Q: What are the two sequences?

A: The target is 3-dehydroquinate dehydratase from Carnobacterium: MKIVIINGPNLNFLGTREPEIYGTQTLEEIESKIQKYAETQEVDCSFFQSNSEGELIDRIQQAHMDKADGIVLNPAAYTHYSYAIHDAVKSIMIPTVEVHLSAIHARESFRKESVIASACIGQISGFGPTGYLLAIHALKEVIK

The starting binder is a nanobody: EVQLVESGGGLVQAGGSLRLSCVASGINLELAEMAWYRQPPGNERDWVATIVGDIIEYADSVKGRFTVSRDNAKNTLYLQMNSLEPEDTATYYCWDDSLDIWGQGTLVTVSS

The predicted pose of the binder on its target:
Amino acid sequence: MKIVIINGPNLNFLGTREPEIYGTQTLEEIESKIQKYAETQEVDCSFFQSNSEGELIDRIQQAHMDKADGIVLNPAAYTHYSYAIHDAVKSIMIPTVEVHLSAIHARESFRKESVIASACIGQISGFGPTGYLLAIHALKEVIK
Amino acid sequence: EVQLVESGGGLVQAGGSLRLSCVASGINLELAEMAWYRQPPGNERDWVATIVGDIIEYADSVKGRFTVSRDNAKNTLYLQMNSLEPEDTATYYCWDDSLDIWGQGTLVTVSS
């Protein structure tokens, strides 16, 4: 089973710290945890991060060419306005789980909408980096 | 390293104005989803405003009085607060939604 983990803008700086207030894990440390979990689940993971909308779209399309079985997508700020990413996910018809570190639905709403979510099979938010592991598990259950 | 550092808080009389700053180190602020929250003494954090791309939204309680802006060259987010009321007394935080990181906060006290 081949799953692609795609991270949007600024996520290359995940886990740069500080003390007890911020998440402490770098993107590399998070990817290492995801890789270890994927190995226990017999999942072959690849990782990609870009700040460019176009590069994210290209990577989503490449998942189709690579015959990936699933996608885990954290679109970061593009969540709320990138219809182009929405269309890319929809067009390739690969099961995609949308992930957010923070709970996008739990605080005051200013229309807690993801314009990408309707192209995805589900959304996981508010569990920090654990959300990526949960998304892999969800994809395994769906793809069986 | 990524850090969010708020400043500009202080004591102000009702009807006054303050401008808060949030200096964002190590992220591309133009591509970020950023928000202001405030925590009144003894209460939970309340959402104040959000900016993502060209979209800016405000809580009803501050609409018309507060303005969010950013200066991408300085990688700094601003909250201009006008017509301040004692109910605006709180610690104000900036937040990066995508990274789920918070600043340390800056205290605003509005006296009657």
């Amino acid at each position: 089973m081949k799953i692609v983990i795609i991270n949007g803008p600024n996520l290359n700086f995940l886990g740069t710290r500080e003390p007890e207030i911020y998440g402490t894990q770098t993107l590399e440390e998070i990817e290492s945890k995801i890789q270890k979990y994927a190995e226990t689940q017999e999942v072959d993971c690849s990782f990609f991060q870009s700040n460019s909308e176009g590069e994210l779209i290209d990577r989503i399309q490449q998942a189709h060419m690579d015959k990936a079985d699933g996608i885990v997508l954290n679109p970061a700020a593009y969540t709320h306005y990138s219809y182009a990413i929405h269309d890319a996910v929809k067009s390739i018809m690969i099961p995609t789980v949308e992930v957010h570190l923070s709970a996008i639905h739990a605080r005051e709403s200013f229309r807690k909408e993801s314009v990408i979510a309707s192209a995805c099979i589900g959304q996981i938010s508010g569990f920090g980096p654990t959300g990526y592991l949960l998304a892999i598990h969800a994809l395994k259950e769906v793809i069986k | 390293e990524v850090q969010l550092v708020e400043s500009g808080g202080g004591l102000v009389q009702a009807g006054g104005s303050l401008r808060l700053s949030c200096v964002a180190s190590g992220i591309n602020l133009e591509l970020a989803e950023m928000a202001w929250y405030r925590q009144p003494p003894g209460n939970e954090r309340d959402w104040v405003a959000t900016i993502v791309g060209d979209i800016i939204e405000y809580a009803d309680s501050v609409k018309g009085r507060f303005t969010v802006s950013r200066d991408n060259a300085k990688n700094t987010l601003y909250l201009q607060m006008n017509s301040l009321e004692p109910e605006d007394t709180a610690t104000y935080y900036c937040w990066d939604d995508s990274l789920d990181i918070w600043g340390q906060g800056t205290l605003v006290t509005v006296s009657s």

Q: Where do they meet?

A: On the target, CDR1 lies near P9, N10 and N51, CDR2 near Y81 and F110, and CDR3 near L11, L14, A76 and S102. Numbering runs sequentially along each chain, without an antibody scheme. All structures and binding effects here are model predictions, and experiments might show something different.

Q: What happens with E57F, in CDR2?

A: E57 rests against target F110. Computed binding goes down, and the binder has no reliable placement. Two aromatic rings might seem a natural pair, but this position may prefer a smaller or polar side chain.

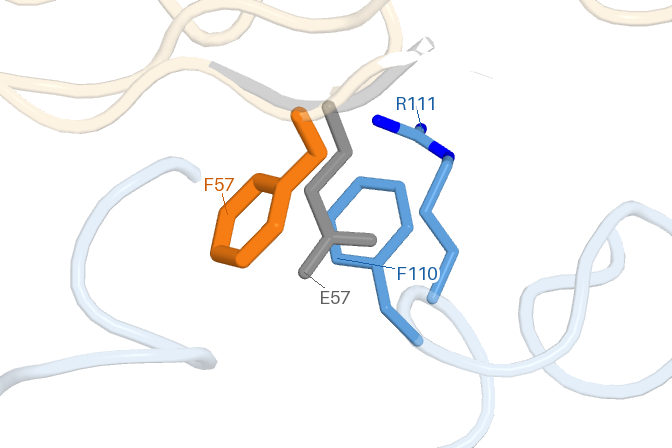
Replacement E57F is shown near target F110 and R111, with the old side chain gray, the new one orange and target residues blue. These views use one predicted model apiece and draw its polar contacts as dashes; the description keeps to bonds found in a majority of the models.

Q: How about G26P, L31Q and A32I in CDR1, with D100Q in CDR3?

A: G26 grazes target F13, L31 sits against target P9 and N51, A32 brushes target N10 and A77, and D100 meets target S102. Together the replacements send computed binding down. The complex is too uncertain to read, and none can be blamed individually.

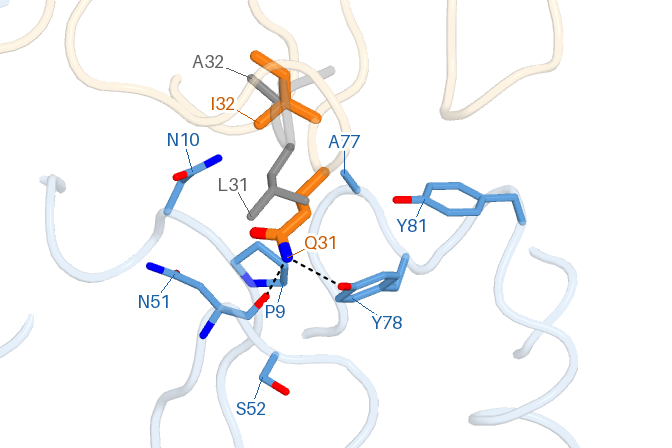
L31Q and A32I are shown with target P9, N10, N51 and A77.

Q: And N28T alone?

A: This CDR1 asparagine hydrogen-bonds through its backbone to target N10. Computed binding falls, with no dependable arrangement of the chains. Threonine has the same backbone groups, so that bond does not explain the result.

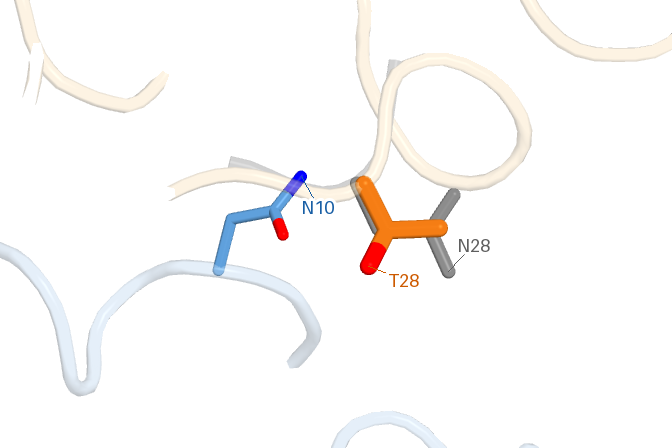
N28T is shown beside target N10.

Q: What about N28F at the same position?

A: Starting again from asparagine and its bond to target N10, computed binding stays about level. F28 keeps the bond and leans on target F13, while binder E33 and D97 gain salt bridges to target R111. Those extra contacts bring no clear benefit, so the parent sequence is unchanged.

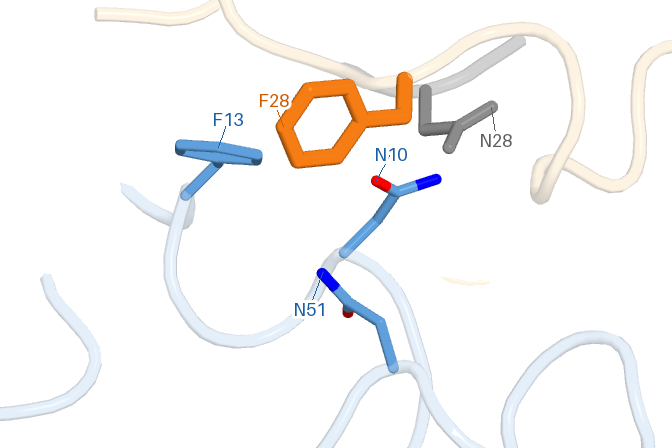
N28F is shown with target N10, F13 and N51.

Q: What does I101D do?

A: I101, in CDR3, has no lasting contact with the target. With aspartate, computed binding goes down and the binder's position becomes uncertain. Isoleucine may help support the loop itself, though the contacts cannot settle that.

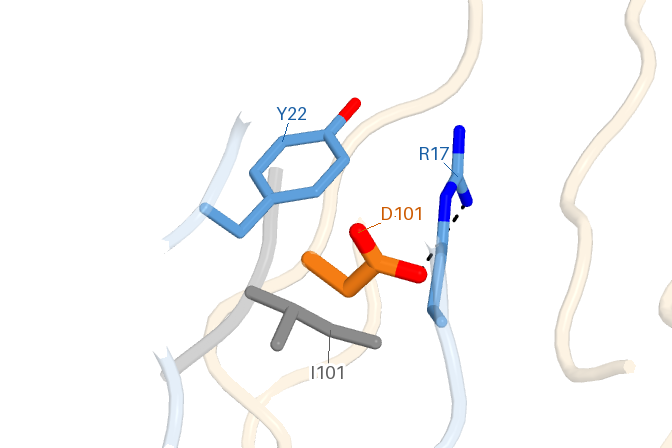
I101D is shown near target R17 and Y22.

Q: How does A32S fare?

A: A32 only brushes target N10 and A77. Computed binding drops, and no trustworthy complex emerges. Serine adds just a hydroxyl, which could be costly if it is buried without a partner.

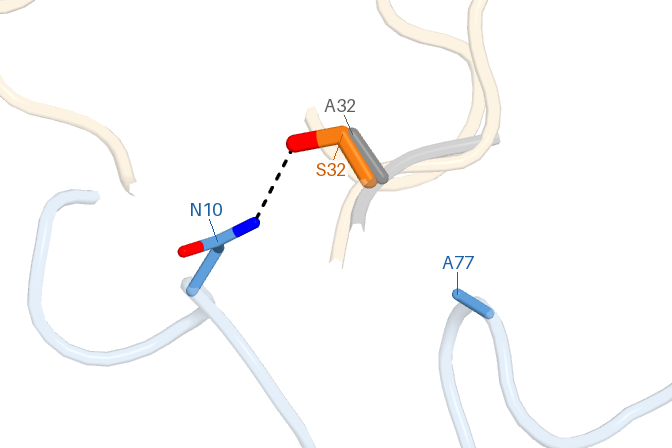
A32S is shown with target N10 and A77.

Q: And T50I together with I101P?

A: T50, in CDR2, lies against target F110, while I101 has no steady target partner. Down goes computed binding, again without a clear placement. Removing a hydroxyl could matter, as could constraining CDR3 with proline, but the effects cannot be separated.

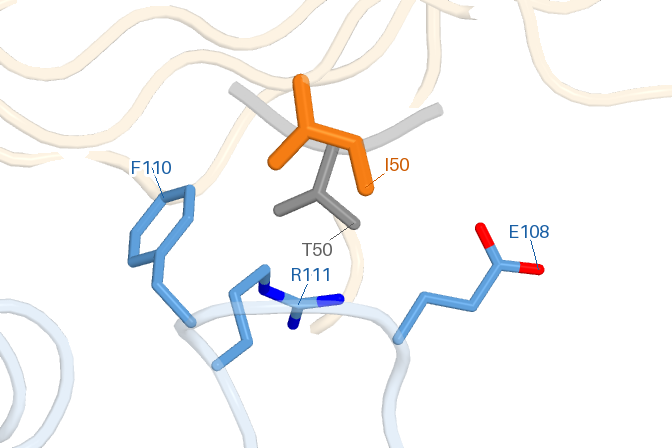
T50I is shown with target E108, F110 and R111.

Q: What comes of G26D with N28I?

A: G26 grazes target F13, and the N28 backbone bonds to target N10. Computed binding goes up, and this design becomes the parent sequence. D26 rests more fully on F13 and I28 keeps the backbone bond, although binder E1 now approaches the like-charged target E18. Better packing against F13 may help, but neither replacement is tested alone.

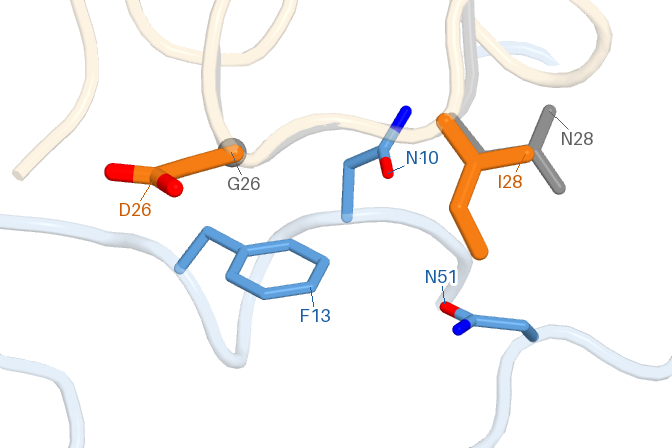
N28I and G26D are shown with target N10, F13 and N51.

Q: What about I27T, L31Y, V52R and D97E?

A: In CDR1, I27 lies against target N10 and F13, and L31 against target P9 and N51. V52, in CDR2, contacts target A77 and Y81. D97, in CDR3, hydrogen-bonds to target S102 and forms a salt bridge with target R107. Computed binding goes down sharply, leaving no credible complex. Disturbing all three loops may be too much, and no single cause stands out.

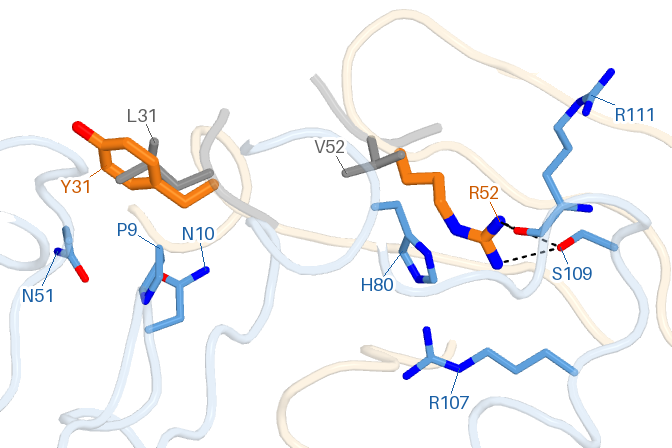
L31Y and V52R are shown with target P9, N10, N51, H80 and R111.

Q: And L31V on its own?

A: L31 touches target P9 and N51. Computed binding rises, so valine joins the parent sequence. V31 retains only P9. Elsewhere, binder E1 loses packing on target T16, binder S98 loses packing on target A76, and binder D97 gives up its backbone bond to target S102. These losses do not explain the gain, though a compact side chain may fit more easily.

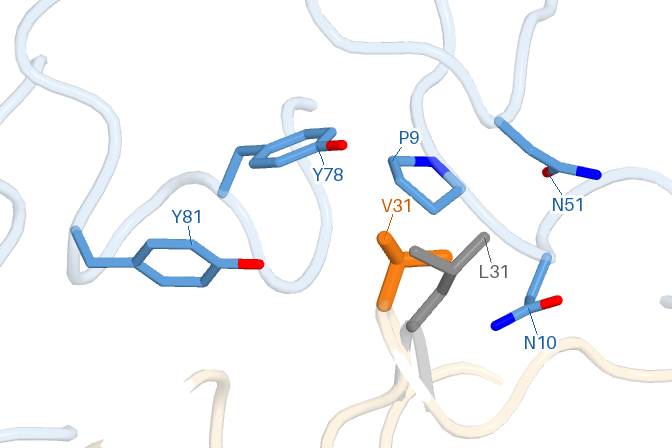
L31V is shown with target P9, N10, N51, Y78 and Y81.

Q: What is the effect of A32G?

A: A32 makes its light contact with target N10 and A77. Computed binding declines. Glycine brushes the same residues, but binder I27 loses its packing on N10. Since serine also falls short, alanine's small nonpolar methyl may help hold CDR1 in shape.

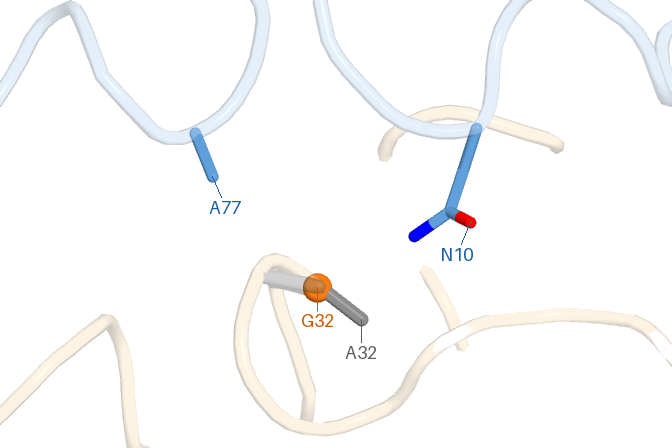
A32G is shown beside target N10 and A77.

Q: How about S98Y, in CDR3?

A: S98 now only skims target L11, L14, A76 and L101. With tyrosine, computed binding goes up, and the replacement is kept. Y98 packs against target A76, A77 and H80, and hydrogen-bonds to H80 and the A76 backbone. Binder V31 gains contact with target Y78, and binder L99 takes up packing on target N10 as binder I27 loses it. The ring probably fills space that serine leaves empty, while still offering a hydroxyl.

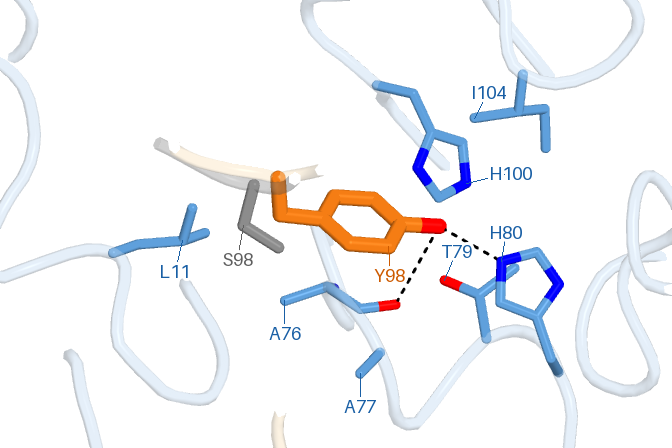
S98Y is shown with target A76, A77, T79, H80 and H100.

Q: And E33S, in CDR1?

A: E33 hydrogen-bonds to target H80. Computed binding climbs, and serine enters the parent sequence. S33 only grazes target A77 and R111, while binder T50 regains packing on target F110. With binder Y98 also bonding to H80, the long, charged glutamate may cost more to accommodate than its bond repays.

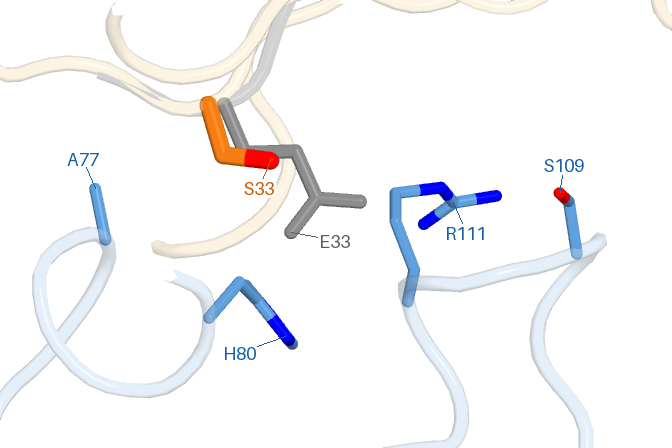
E33S is shown with target A77, H80, S109 and R111.

Q: What happens with T50N, G53K, I55L and E57D, all in CDR2?

A: T50 contacts target F110 and R111, G53 grazes target Y81, and I55 rests on F110. E57 also touches F110 and hydrogen-bonds to target S109. Computed binding goes up, and all four carry forward.

N50 keeps the packing and adds hydrogen bonds to R111 and the target E108 backbone. K53 lies against Y81, L55 reaches target H80 as well as F110, and D57 holds the S109 bond while packing on S109 and F110. The loop seems to match this mixed polar and aromatic surface better, but the credit belongs to the group.

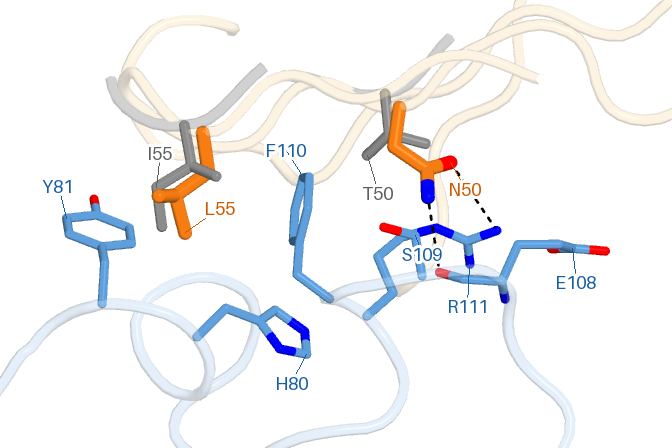
T50N and I55L are shown with target H80, Y81, E108, F110 and R111.

Q: What about S33R and D57G, with W95T and L99F in CDR3?

A: S33 now rests on target A77, D57 engages target S109 and F110, W95 brushes target R111, and L99 lies against target N10, F13 and L14. The result is a large drop in computed binding.

R33 packs on target H80 and hydrogen-bonds to S109 and the backbone of F110 and R111. G57 hardly reaches F110, T95 has no steady contact, and F99 trades F13 for target L11. Binder Y37 and N50 lose their bonds to R111, and N50 shifts its bond from the target E108 backbone to that of F110. Arginine may disrupt this network, though the other replacements could be responsible.

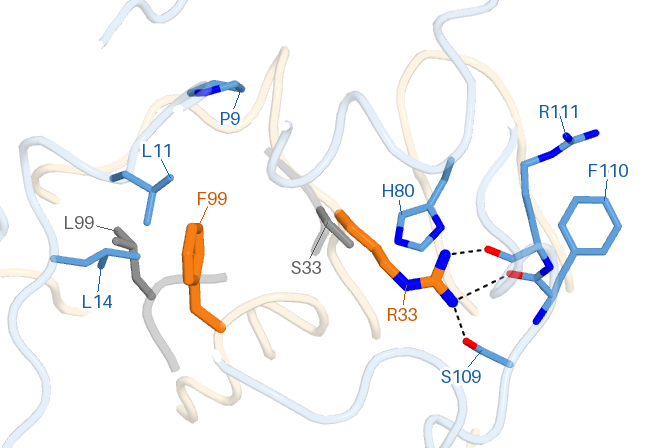
L99F and S33R are shown with target L11, L14, H80, S109, F110 and R111.

Q: And L99E?

A: L99 packs against target N10, F13 and L14. Computed binding goes down steeply. E99 still touches L14, hydrogen-bonds to its backbone, and uses its own backbone to bond to target R17, but leaves N10 and F13. Binder V52 gains contact with target R111, while binder I27, I28 and S33 lose packing on target F13, N51 and A77, respectively. A charge probably suits this largely nonpolar patch poorly, and CDR1 seems to loosen with it.

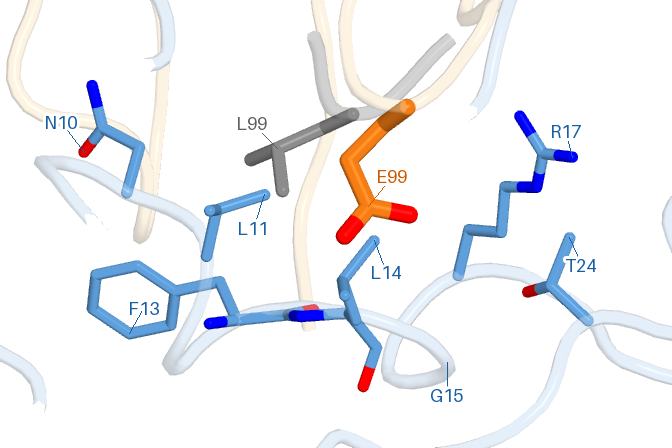
L99E is shown with target N10, L11, F13, L14 and R17.

Q: Which design comes out best overall?

A: The one carrying G26D, N28I, L31V, E33S, T50N, G53K, I55L, E57D and S98Y. Its computed binding is far above the start's, and its interface is predicted with confidence.

Its sequence is: EVQLVESGGGLVQAGGSLRLSCVASDIILEVASMAWYRQPPGNERDWVANIVKDLIDYADSVKGRFTVSRDNAKNTLYLQMNSLEPEDTATYYCWDDYLDIWGQGTLVTVSS

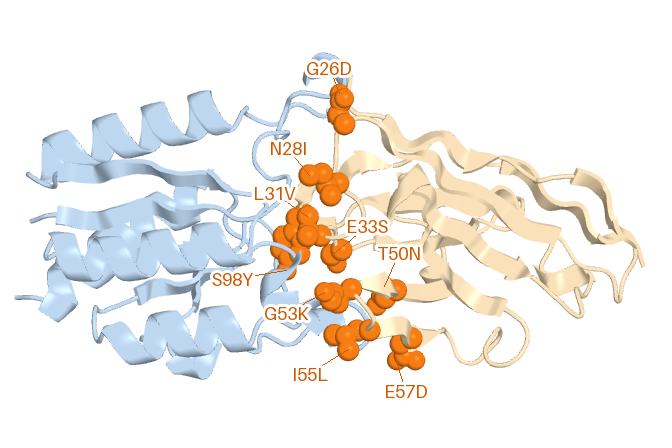
The whole final complex is shown with the target pale blue, the binder pale orange and side chains that differ from the start as orange spheres.

Q: So what does this target want from a binder?

A: The predictions favor nonpolar packing around target N10, F13 and L14, supplied by binder I27 and L99, with the I28 backbone bonding to N10. They favor tyrosine at binder 98, packing and hydrogen-bonding at target A76 and H80. Nearby binder positions do best compact, with valine at 31, alanine at 32 and serine at 33.

Target R107 through R111 appears to want polar partners, namely binder Y37, N50, D57 and the salt-bridging D97, while binder V52 and L55 cover target H80 and F110. Support for these comes from contacts and grouped replacements, so their individual importance is less certain.

On the binder, the predictions argue against glutamate at 99, aspartate at 101, phenylalanine at 57, threonine at 28, and serine or glycine at 32. They also caution against chasing hydrogen bonds at the expense of fit, since computed binding rises when E33S gives one up and falls when L99E adds new ones.